# Reshaping an antibody interface with a CUB domain

Our target was a CUB domain of human CUB and sushi domain-containing protein 1: CGGLVQGPNGTIESPGFPHGYPNYANCTWIIITGERNRIQLSFHTFALEEDFDILSVYDGQPQQGNLKVRLSGFQLPSSIVSTGSILTLWFTTDFAVSAQGFKALYEVL

Our starting binder was an antibody Fv: VH: QVQLQQSGAELVKPGASVKLSCKASGYTFAYHSINWVRQRPEQGLEWIGWIKPYYDRIQYNEKFKGKATLTTDTSSSTAYMQLSRLTSEDSAVYFCARFGGTGELAYWGQGTLVTVSA VL: DIVMTQSPATLSVTPGDRVSLSCRASQSIDDKLHWYQQKSHESPRLLIKYAFERLSGIPSRFSGSGSGSDFTLSINSVEPEDVGVYYCQNFEDRITTFGAGTKLELK

Here is the predicted structure of the unmutated complex.
């Protein structure tokens, strides 16, 4: 799971979506665009077991200063817009699998 | 606002059991885990366990297995902890606390003092 | 099991001092470290989550840093109301672990 993501738009799904994500997932997606572009991320579906299973979104590389938001639970998140040409998603789960997962959409602006 | 209101102080004899309550309000009770934390006099915080009401999922600290029993009543939005076979070592303040959505303990009850005295 | 080690056990300060409180995990916990303040006769209060994310309503003099296994809570200019015990906490693999606490007191 995870990897480098490029193109003018696309989707990112949790592993196993829509049938549930696996235990101990540790997935990193790095969305990269042209140096003058920005990235809009939105969510079609979002269902993670609150507190245990977390999607972290970084504006840029996945380091402390770039953290935009940590997401969990069953409420659909608001859209996120990067300030630059990189947006990183980091998805971790524990040993309990009980939720559908997420489907995110990105678009280069 | 999220609030956790705990039951009043308990004075009990060694060997007895006590059942503490934590009444929740201001959120959807079933979807959030309630943690229990012990603090003995002049001591730090000790995690006892958590319970997630909807899925009836429970995790205990191994130290407290057999001592603490966690339950909930979703119709009254109340979490319970029963402490059994009490000794003087169980004299403490017991807190309930809810996770904030990503594993941090964001909301705390006021604590319940349990005193075990011969 | 993860062990959280806090130092020093007690820190005596004068108002206006800059202070640093240490929390060390026995293994890497990434950024999954949370800081609490407990004043006398009160419930703990969450100050900082995920090493550096200050909660709404927490004074800006409080800041956190670190990742992996070494973490620091800093108070830029201590005020008398900051007296209390500070705890670090980790939650991972369904287990919550607290450090033993650092007591902050005035000289």
């Amino acid at each position: 799971c995870g990897g480098l993501v490029q193109g003018p738009n696309g989707t990112i799904e949790s592993p196993g979506f829509p049938h549930g994500y696996p235990n101990y997932a540790n997935c990193t997606w790095i969305i990269i665009t042209g140096e003058r572009n920005r990235i809009q991320l939105s969510f079609h579906t979002f269902a993670l077991e609150e507190d245990f299973d977390i999607l972290s979104v970084y504006d840029g590389q996945p380091q402390q200063g770039n953290l935009k938001v940590r997401l969990s639970g069953f409420q659909l998140p608001s859209s996120i817009v990067s300030t630059g040409s990189i947006l990183t998603l980091w998805f971790t789960t524990d040993f309990a699998v009980s939720a559908q997962g997420f489907k995110a959409l990105y678009e280069v602006l | 606002q999220v609030q956790l209101q705990q039951s009043g102080a308990e004075l009990v004899k060694p060997g007895a059991s006590v059942k503490l309550s934590c009444k929740a309000s201001g959120y959807t009770f079933a979807y959030h885990s309630i943690n229990w934390v012990r603090q003995r006099p002049e001591q730090g915080l000790e995690w006892i366990g958590w319970i997630k009401p909807y899925y009836d999922r429970i995790q205990y600290n191994e130290k407290f297995k057999g001592k603490a029993t966690l339950t909930t009543d979703t119709s009254s939005s109340t979490a319970y902890m029963q402490l059994s076979r009490l000794t003087s070592e169980d004299s403490a303040v017991y807190f309930c606390a809810r996770f904030g959505g990503t594993g941090e303990l964001a909301y705390w009850g006021q604590g319940t003092l349990v005193t075990v005295s011969a | 099991d993860i062990v959280m080690t806090q130092s020093p056990a007690t820190l005596s300060v004068t108002p206006g001092d800059r202070v640093s409180l240490s929390c060390r995990a026995s293994q890497s916990i990434d950024d999954k470290l949370h800081w609490y303040q407990q004043k006398s006769h009160e419930s703990p209060r969450l100050l900082i989550k995920y090493a550096f994310e200050r909660l709404s309503g927490i004074p800006s003099r409080f800041s956190g840093s670190g990742s992996g296994s070494d973490f620091t809570l800093s108070i830029n200019s201590v005020e008398p109301e900051d007296v209390g015990v500070y705890y670090c906490q980790n939650f991972e693999d369904r287990i919550t672990t607290f450090g033993a606490g650092t007591k902050l007191e005035l000289k």

I'll mark heavy-chain residues H: and light-chain residues L:, numbered sequentially along each chain and not by an antibody scheme. Residues without a prefix are the target's.

The site combined a largely acidic loop, E49, E50, D51 and F52, with strand residues including Y24, I54, R70, W90 and T92. At the start, the heavy chain mostly met the loop, while the light chain reached across the strands to Q64 and L67. The structures and binding changes I'll describe were all computed, and none was checked by experiment.

## H:S33→Y

Per the prediction, H:S33→Y appeared to boost binding. This CDR-H1 serine had no consistent partner, whereas tyrosine hydrogen-bonded to E49 and rested against F52. A ring tipped with a hydroxyl plausibly suited a spot where an acid and an aromatic lay together. This variant became the working design, the one against which the next was compared.

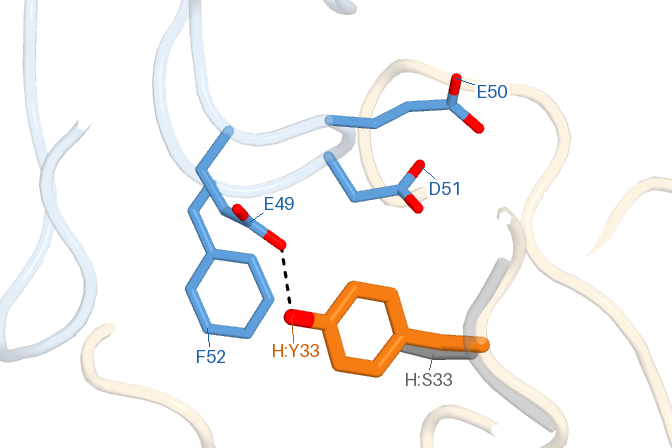
H:S33→Y, with the old side chain in gray, the new one in orange, and target E49, E50, D51 and F52 in blue. In every panel, a dashed line is a polar contact in that particular model; the text counts only contacts that most of the models share.

## H:F99→Y

As for H:F99→Y in CDR-H3, the variant was predicted to bind much like the working design. Either ring lay against D51, and the added hydroxyl found no new partner. The phenylalanine stayed.

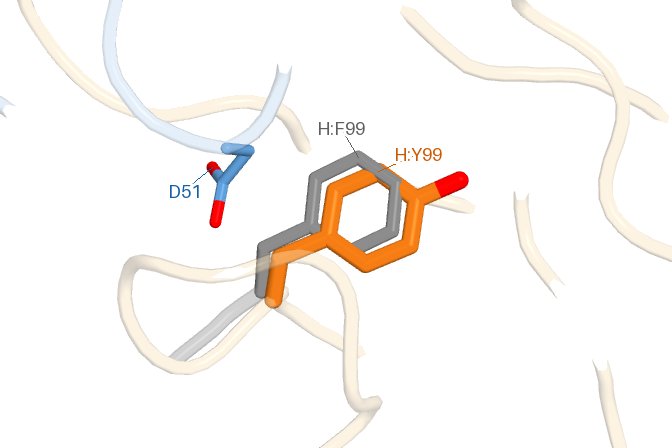
H:F99→Y beside target D51.

## L:Y50→V

My read on L:Y50→V was a large predicted loss in affinity. The CDR-L2 tyrosine had leaned on R70; with valine, the complex could not be modelled reliably. A short, branched side chain probably could not replace the broad face that a ring offers to arginine, though I had no new contacts to check that against. The replacement was dropped.

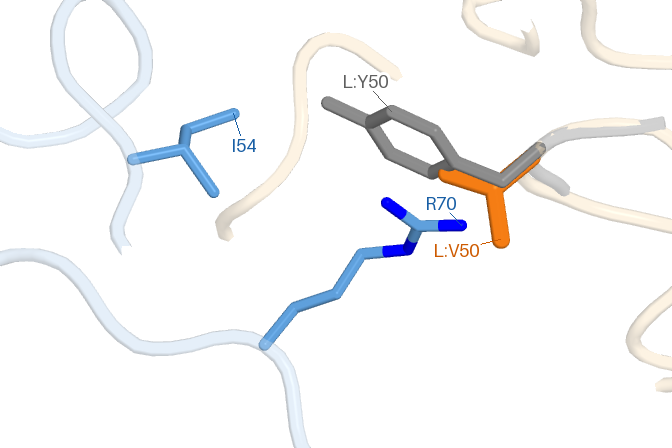
L:Y50→V laid onto the earlier design's pose, with target I54 and R70.

## L:Y50→F

With L:Y50→F applied, predicted binding was maintained. Phenylalanine preserved the contact with R70 and also touched I54. That suggested the ring mattered here and the hydroxyl was dispensable. With no clear gain, the working design kept its tyrosine.

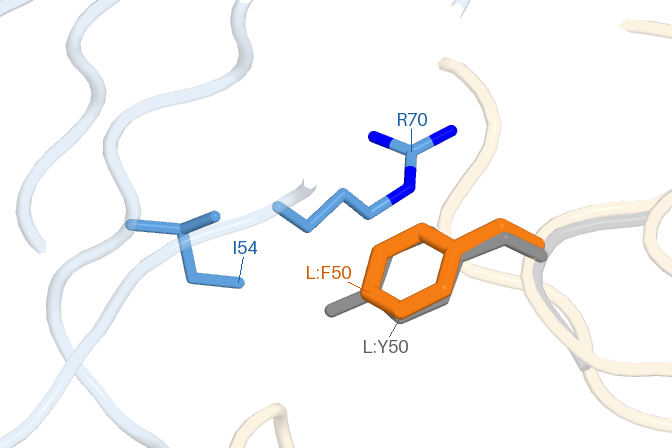
L:Y50→F with target I54 and R70.

## H:T102→Y

In the calculation, H:T102→Y appeared neutral. This CDR-H3 threonine had hydrogen-bonded to D51 through its backbone and sat against I54. Tyrosine did both, spread over R70, L71 and S72, and added a hydrogen bond to the backbone of R70.

Why did all that bring no predicted gain? In this variant H:E104 also came close to D51, and repulsion between the two acids may have offset the new contacts. Threonine remained.

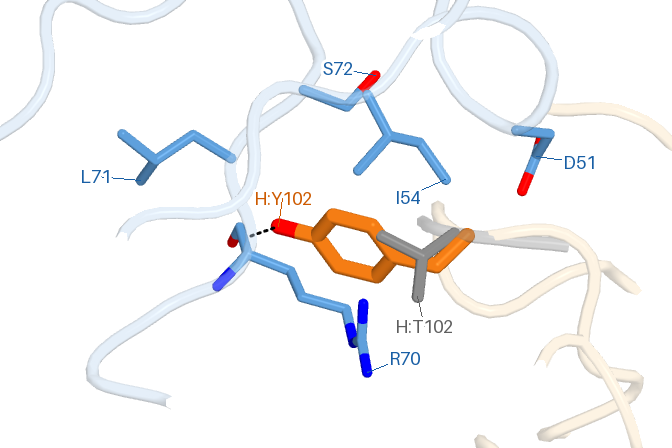
H:T102→Y among target D51, I54, R70, L71 and S72.

## L:Y50→Q

Turning to L:Y50→Q, the binder was expected to hold the target far more loosely. The ring that had met R70 was gone, and no trustworthy bound arrangement emerged. Glutamine offered length and hydrogen-bonding groups, but taken with valine and phenylalanine, the result pointed to a need for an aromatic surface. Tyrosine stayed again.

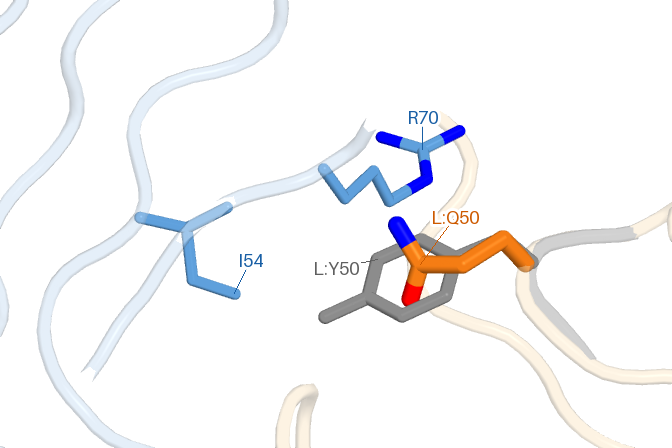
L:Y50→Q laid onto the earlier design's pose, with target I54 and R70.

## L:K32→R

I read L:K32→R as a probable gain in modelled affinity. The CDR-L1 lysine had only grazed T92, and arginine had no stable target contact in this variant, so the contacts did not explain the gain. Arginine keeps the positive charge and offers more hydrogen-bond donors, but any role for that was conjecture. It joined the working design.

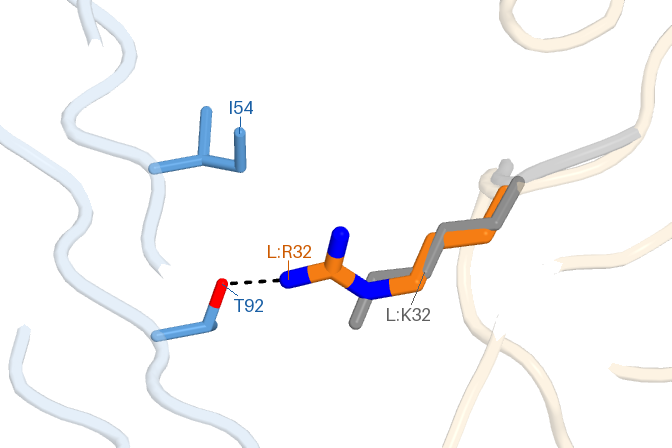
L:K32→R with target I54 and T92.

## H:Y33→W/L:F52→W

With H:Y33→W/L:F52→W applied, predicted binding was sharply reduced. H:W33 lay against E49, D51 and F52 but lacked tyrosine's hydrogen bond to E49. In CDR-L2, L:W52 met target Q64 and L67, just as phenylalanine had. The lost bond or the extra bulk at either site could have been responsible; because the replacements came together, I could not separate them. Neither was kept.

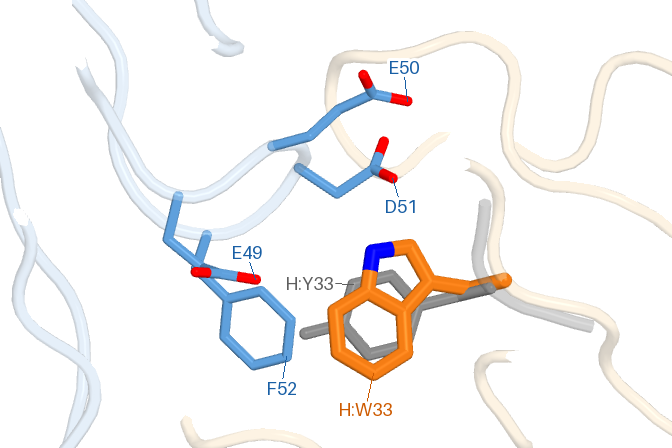
H:Y33→W with target E49, E50, D51 and F52.

## L:F52→T

Per the prediction, L:F52→T appeared to compromise binding. Phenylalanine had covered target Q64 and L67, while threonine merely brushed Q64. The smaller, more polar side chain presumably gave up useful hydrophobic contact with the leucine. The working design retained phenylalanine.

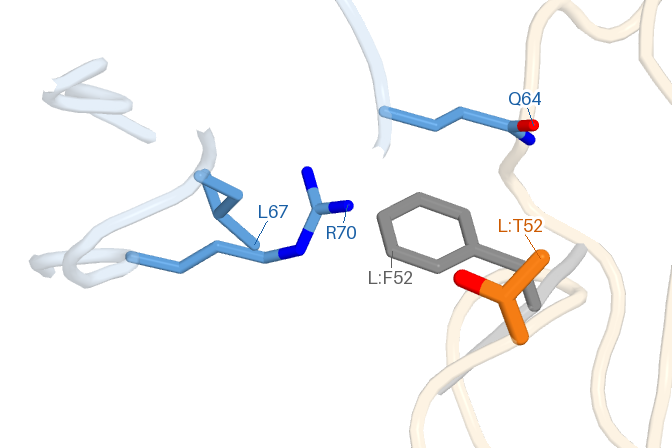
L:F52→T with target Q64, L67 and R70.

## H:Y31→D/L:E92→H

As for H:Y31→D/L:E92→H, this variant was predicted to bind more tightly. Both positions were peripheral before and after: the first, in CDR-H1, skimmed E50, and the second, in CDR-L3, skimmed D94.

Removing an acid near D94 might have eased repulsion, yet the other replacement put an acid near E50. The contacts gave no clear explanation, and neither replacement could take the credit alone. Both were carried forward.

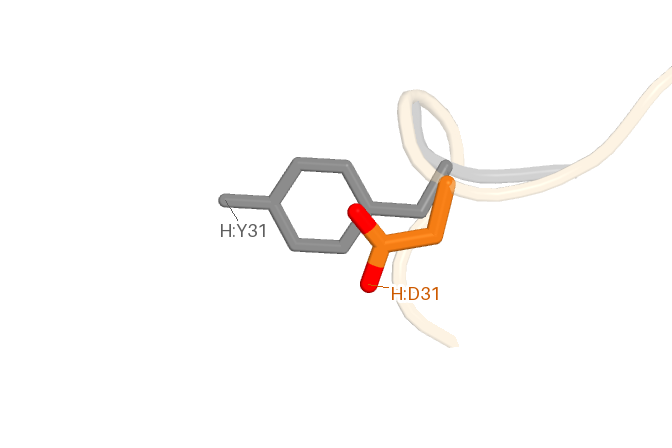
H:Y31→D, with no target residue close enough to be drawn.

## L:F91→L

My read on L:F91→L was a likely gain in computed affinity. In CDR-L3, leucine sat against D51 and F52, the same partners phenylalanine had. A smaller, more flexible hydrophobe may have fitted the loop more comfortably, although the unchanged contacts could not establish that. Leucine entered the working design.

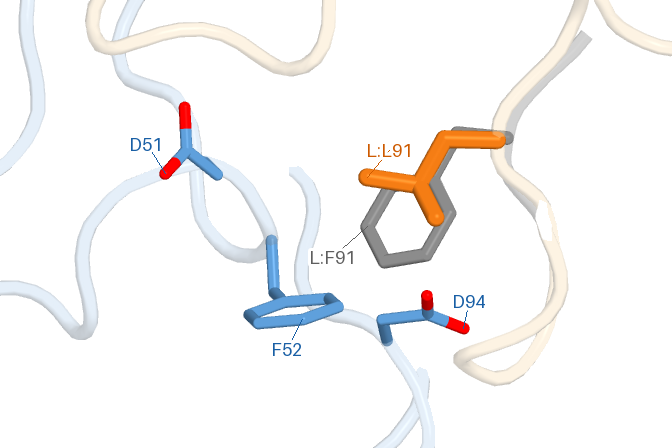
L:F91→L with target D51, F52 and D94.

## L:T96→V

With L:T96→V applied, binding was expected to hold steady. This CDR-L3 replacement traded a hydroxyl for a methyl group at nearly the same size, and neither residue consistently reached the target. It was not adopted.

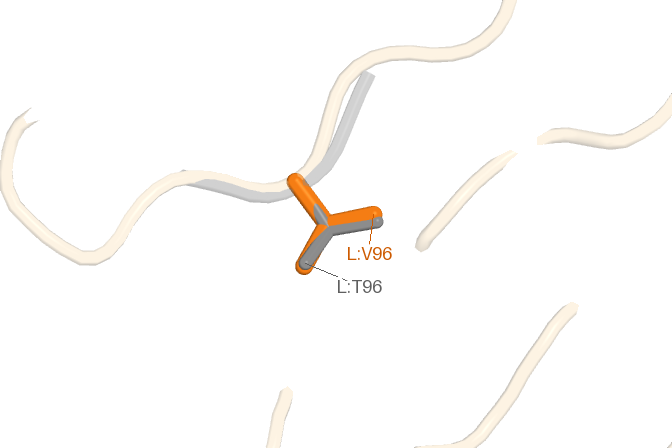
L:T96→V, with no target residue near enough to be shown.

## L:I95→R

In the calculation, L:I95→R appeared neutral. Neither side chain at this CDR-L3 position engaged the target steadily. Its neighbor L:R94 gained a hydrogen bond to the backbone of V97 and lost contact with F95, perhaps an even trade. Isoleucine stayed.

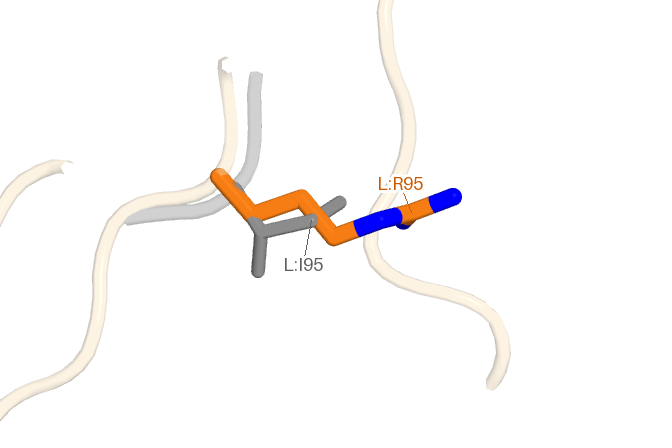
L:I95→R, with no target residue within drawing range.

## H:T102→P

Turning to H:T102→P, the variant was predicted to bind far more weakly. In the working design, threonine lay against I54 and R70 and made its backbone hydrogen bond to D51. With proline, no dependable model of the complex was obtained.

Proline has no backbone NH and restricts a loop's shape. Since the much larger tyrosine had been tolerated with that bond intact, I suspected a disruption of the CDR-H3 backbone around D51. The replacement was discarded.

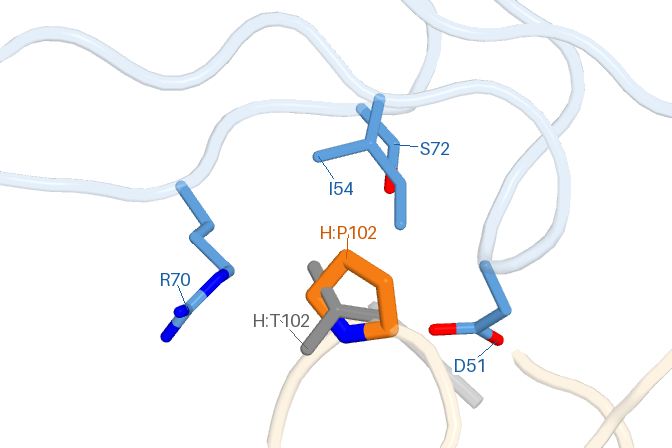
H:T102→P with target D51, I54, R70 and S72.

## H:R57→Y/L:T96→V

I read H:R57→Y/L:T96→V as probably making no real difference to predicted affinity. The CDR-H2 arginine had formed a salt bridge with E49 and touched V97; tyrosine made only glancing contact with E49. L:V96 again had no steady partner, and it had appeared neutral alone. The salt bridge therefore seemed dispensable, perhaps because H:Y33 also served E49. Neither replacement was carried forward.

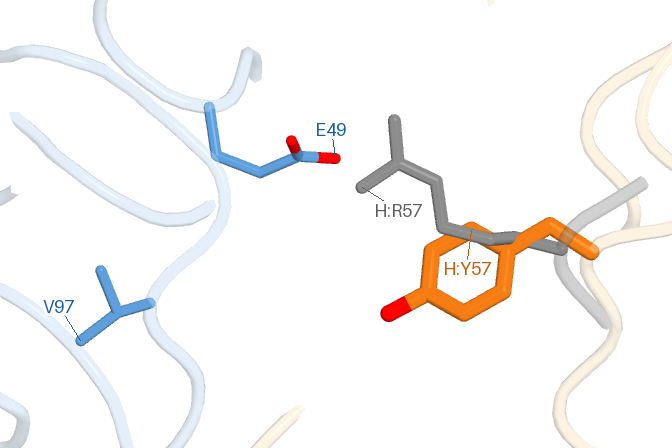
H:R57→Y with target E49 and V97.

## The resulting design

The best design overall was the working design reached with L:F91→L: VH: QVQLQQSGAELVKPGASVKLSCKASGYTFADHYINWVRQRPEQGLEWIGWIKPYYDRIQYNEKFKGKATLTTDTSSSTAYMQLSRLTSEDSAVYFCARFGGTGELAYWGQGTLVTVSA VL: DIVMTQSPATLSVTPGDRVSLSCRASQSIDDRLHWYQQKSHESPRLLIKYAFERLSGIPSRFSGSGSGSDFTLSINSVEPEDVGVYYCQNLHDRITTFGAGTKLELK

It carried H:Y31→D/H:S33→Y/L:K32→R/L:F91→L/L:E92→H and was predicted to bind far better than the starting Fv, with moderate confidence in the modelled interface. In this model L:R32 hydrogen-bonded to T92, a contact not seen when the arginine was introduced.

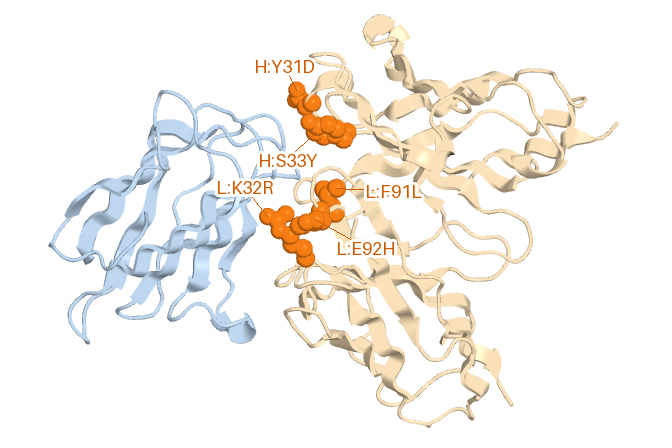
The whole final complex, with the target in pale blue, the binder in pale orange, and side chains that differ from the start as orange spheres.

## What this target wanted from a binder

At the acidic loop, the predictions favored tyrosine at H:33, where it could both hydrogen-bond to E49 and lie against F52, and leucine over phenylalanine at L:91. The backbone of H:G101, H:T102 and H:G103 held D51, with either phenylalanine or tyrosine acceptable alongside at H:99.

Around R70, where L:D31 and L:E53 supplied salt bridges, they favored an aromatic ring at L:50. They also preferred phenylalanine at L:52, against target Q64 and L67, and arginine at L:32. H:D31 and L:H92 were favored as a pair, for reasons that remained unclear.

They argued against valine or glutamine at L:50, threonine at L:52, proline at H:102, and tryptophans at H:33 and L:52 together. Extra contacts alone did not ensure a predicted gain. The favored designs kept the backbone bonds to D51 and matched side-chain size and chemistry to the surface around F52 and R70.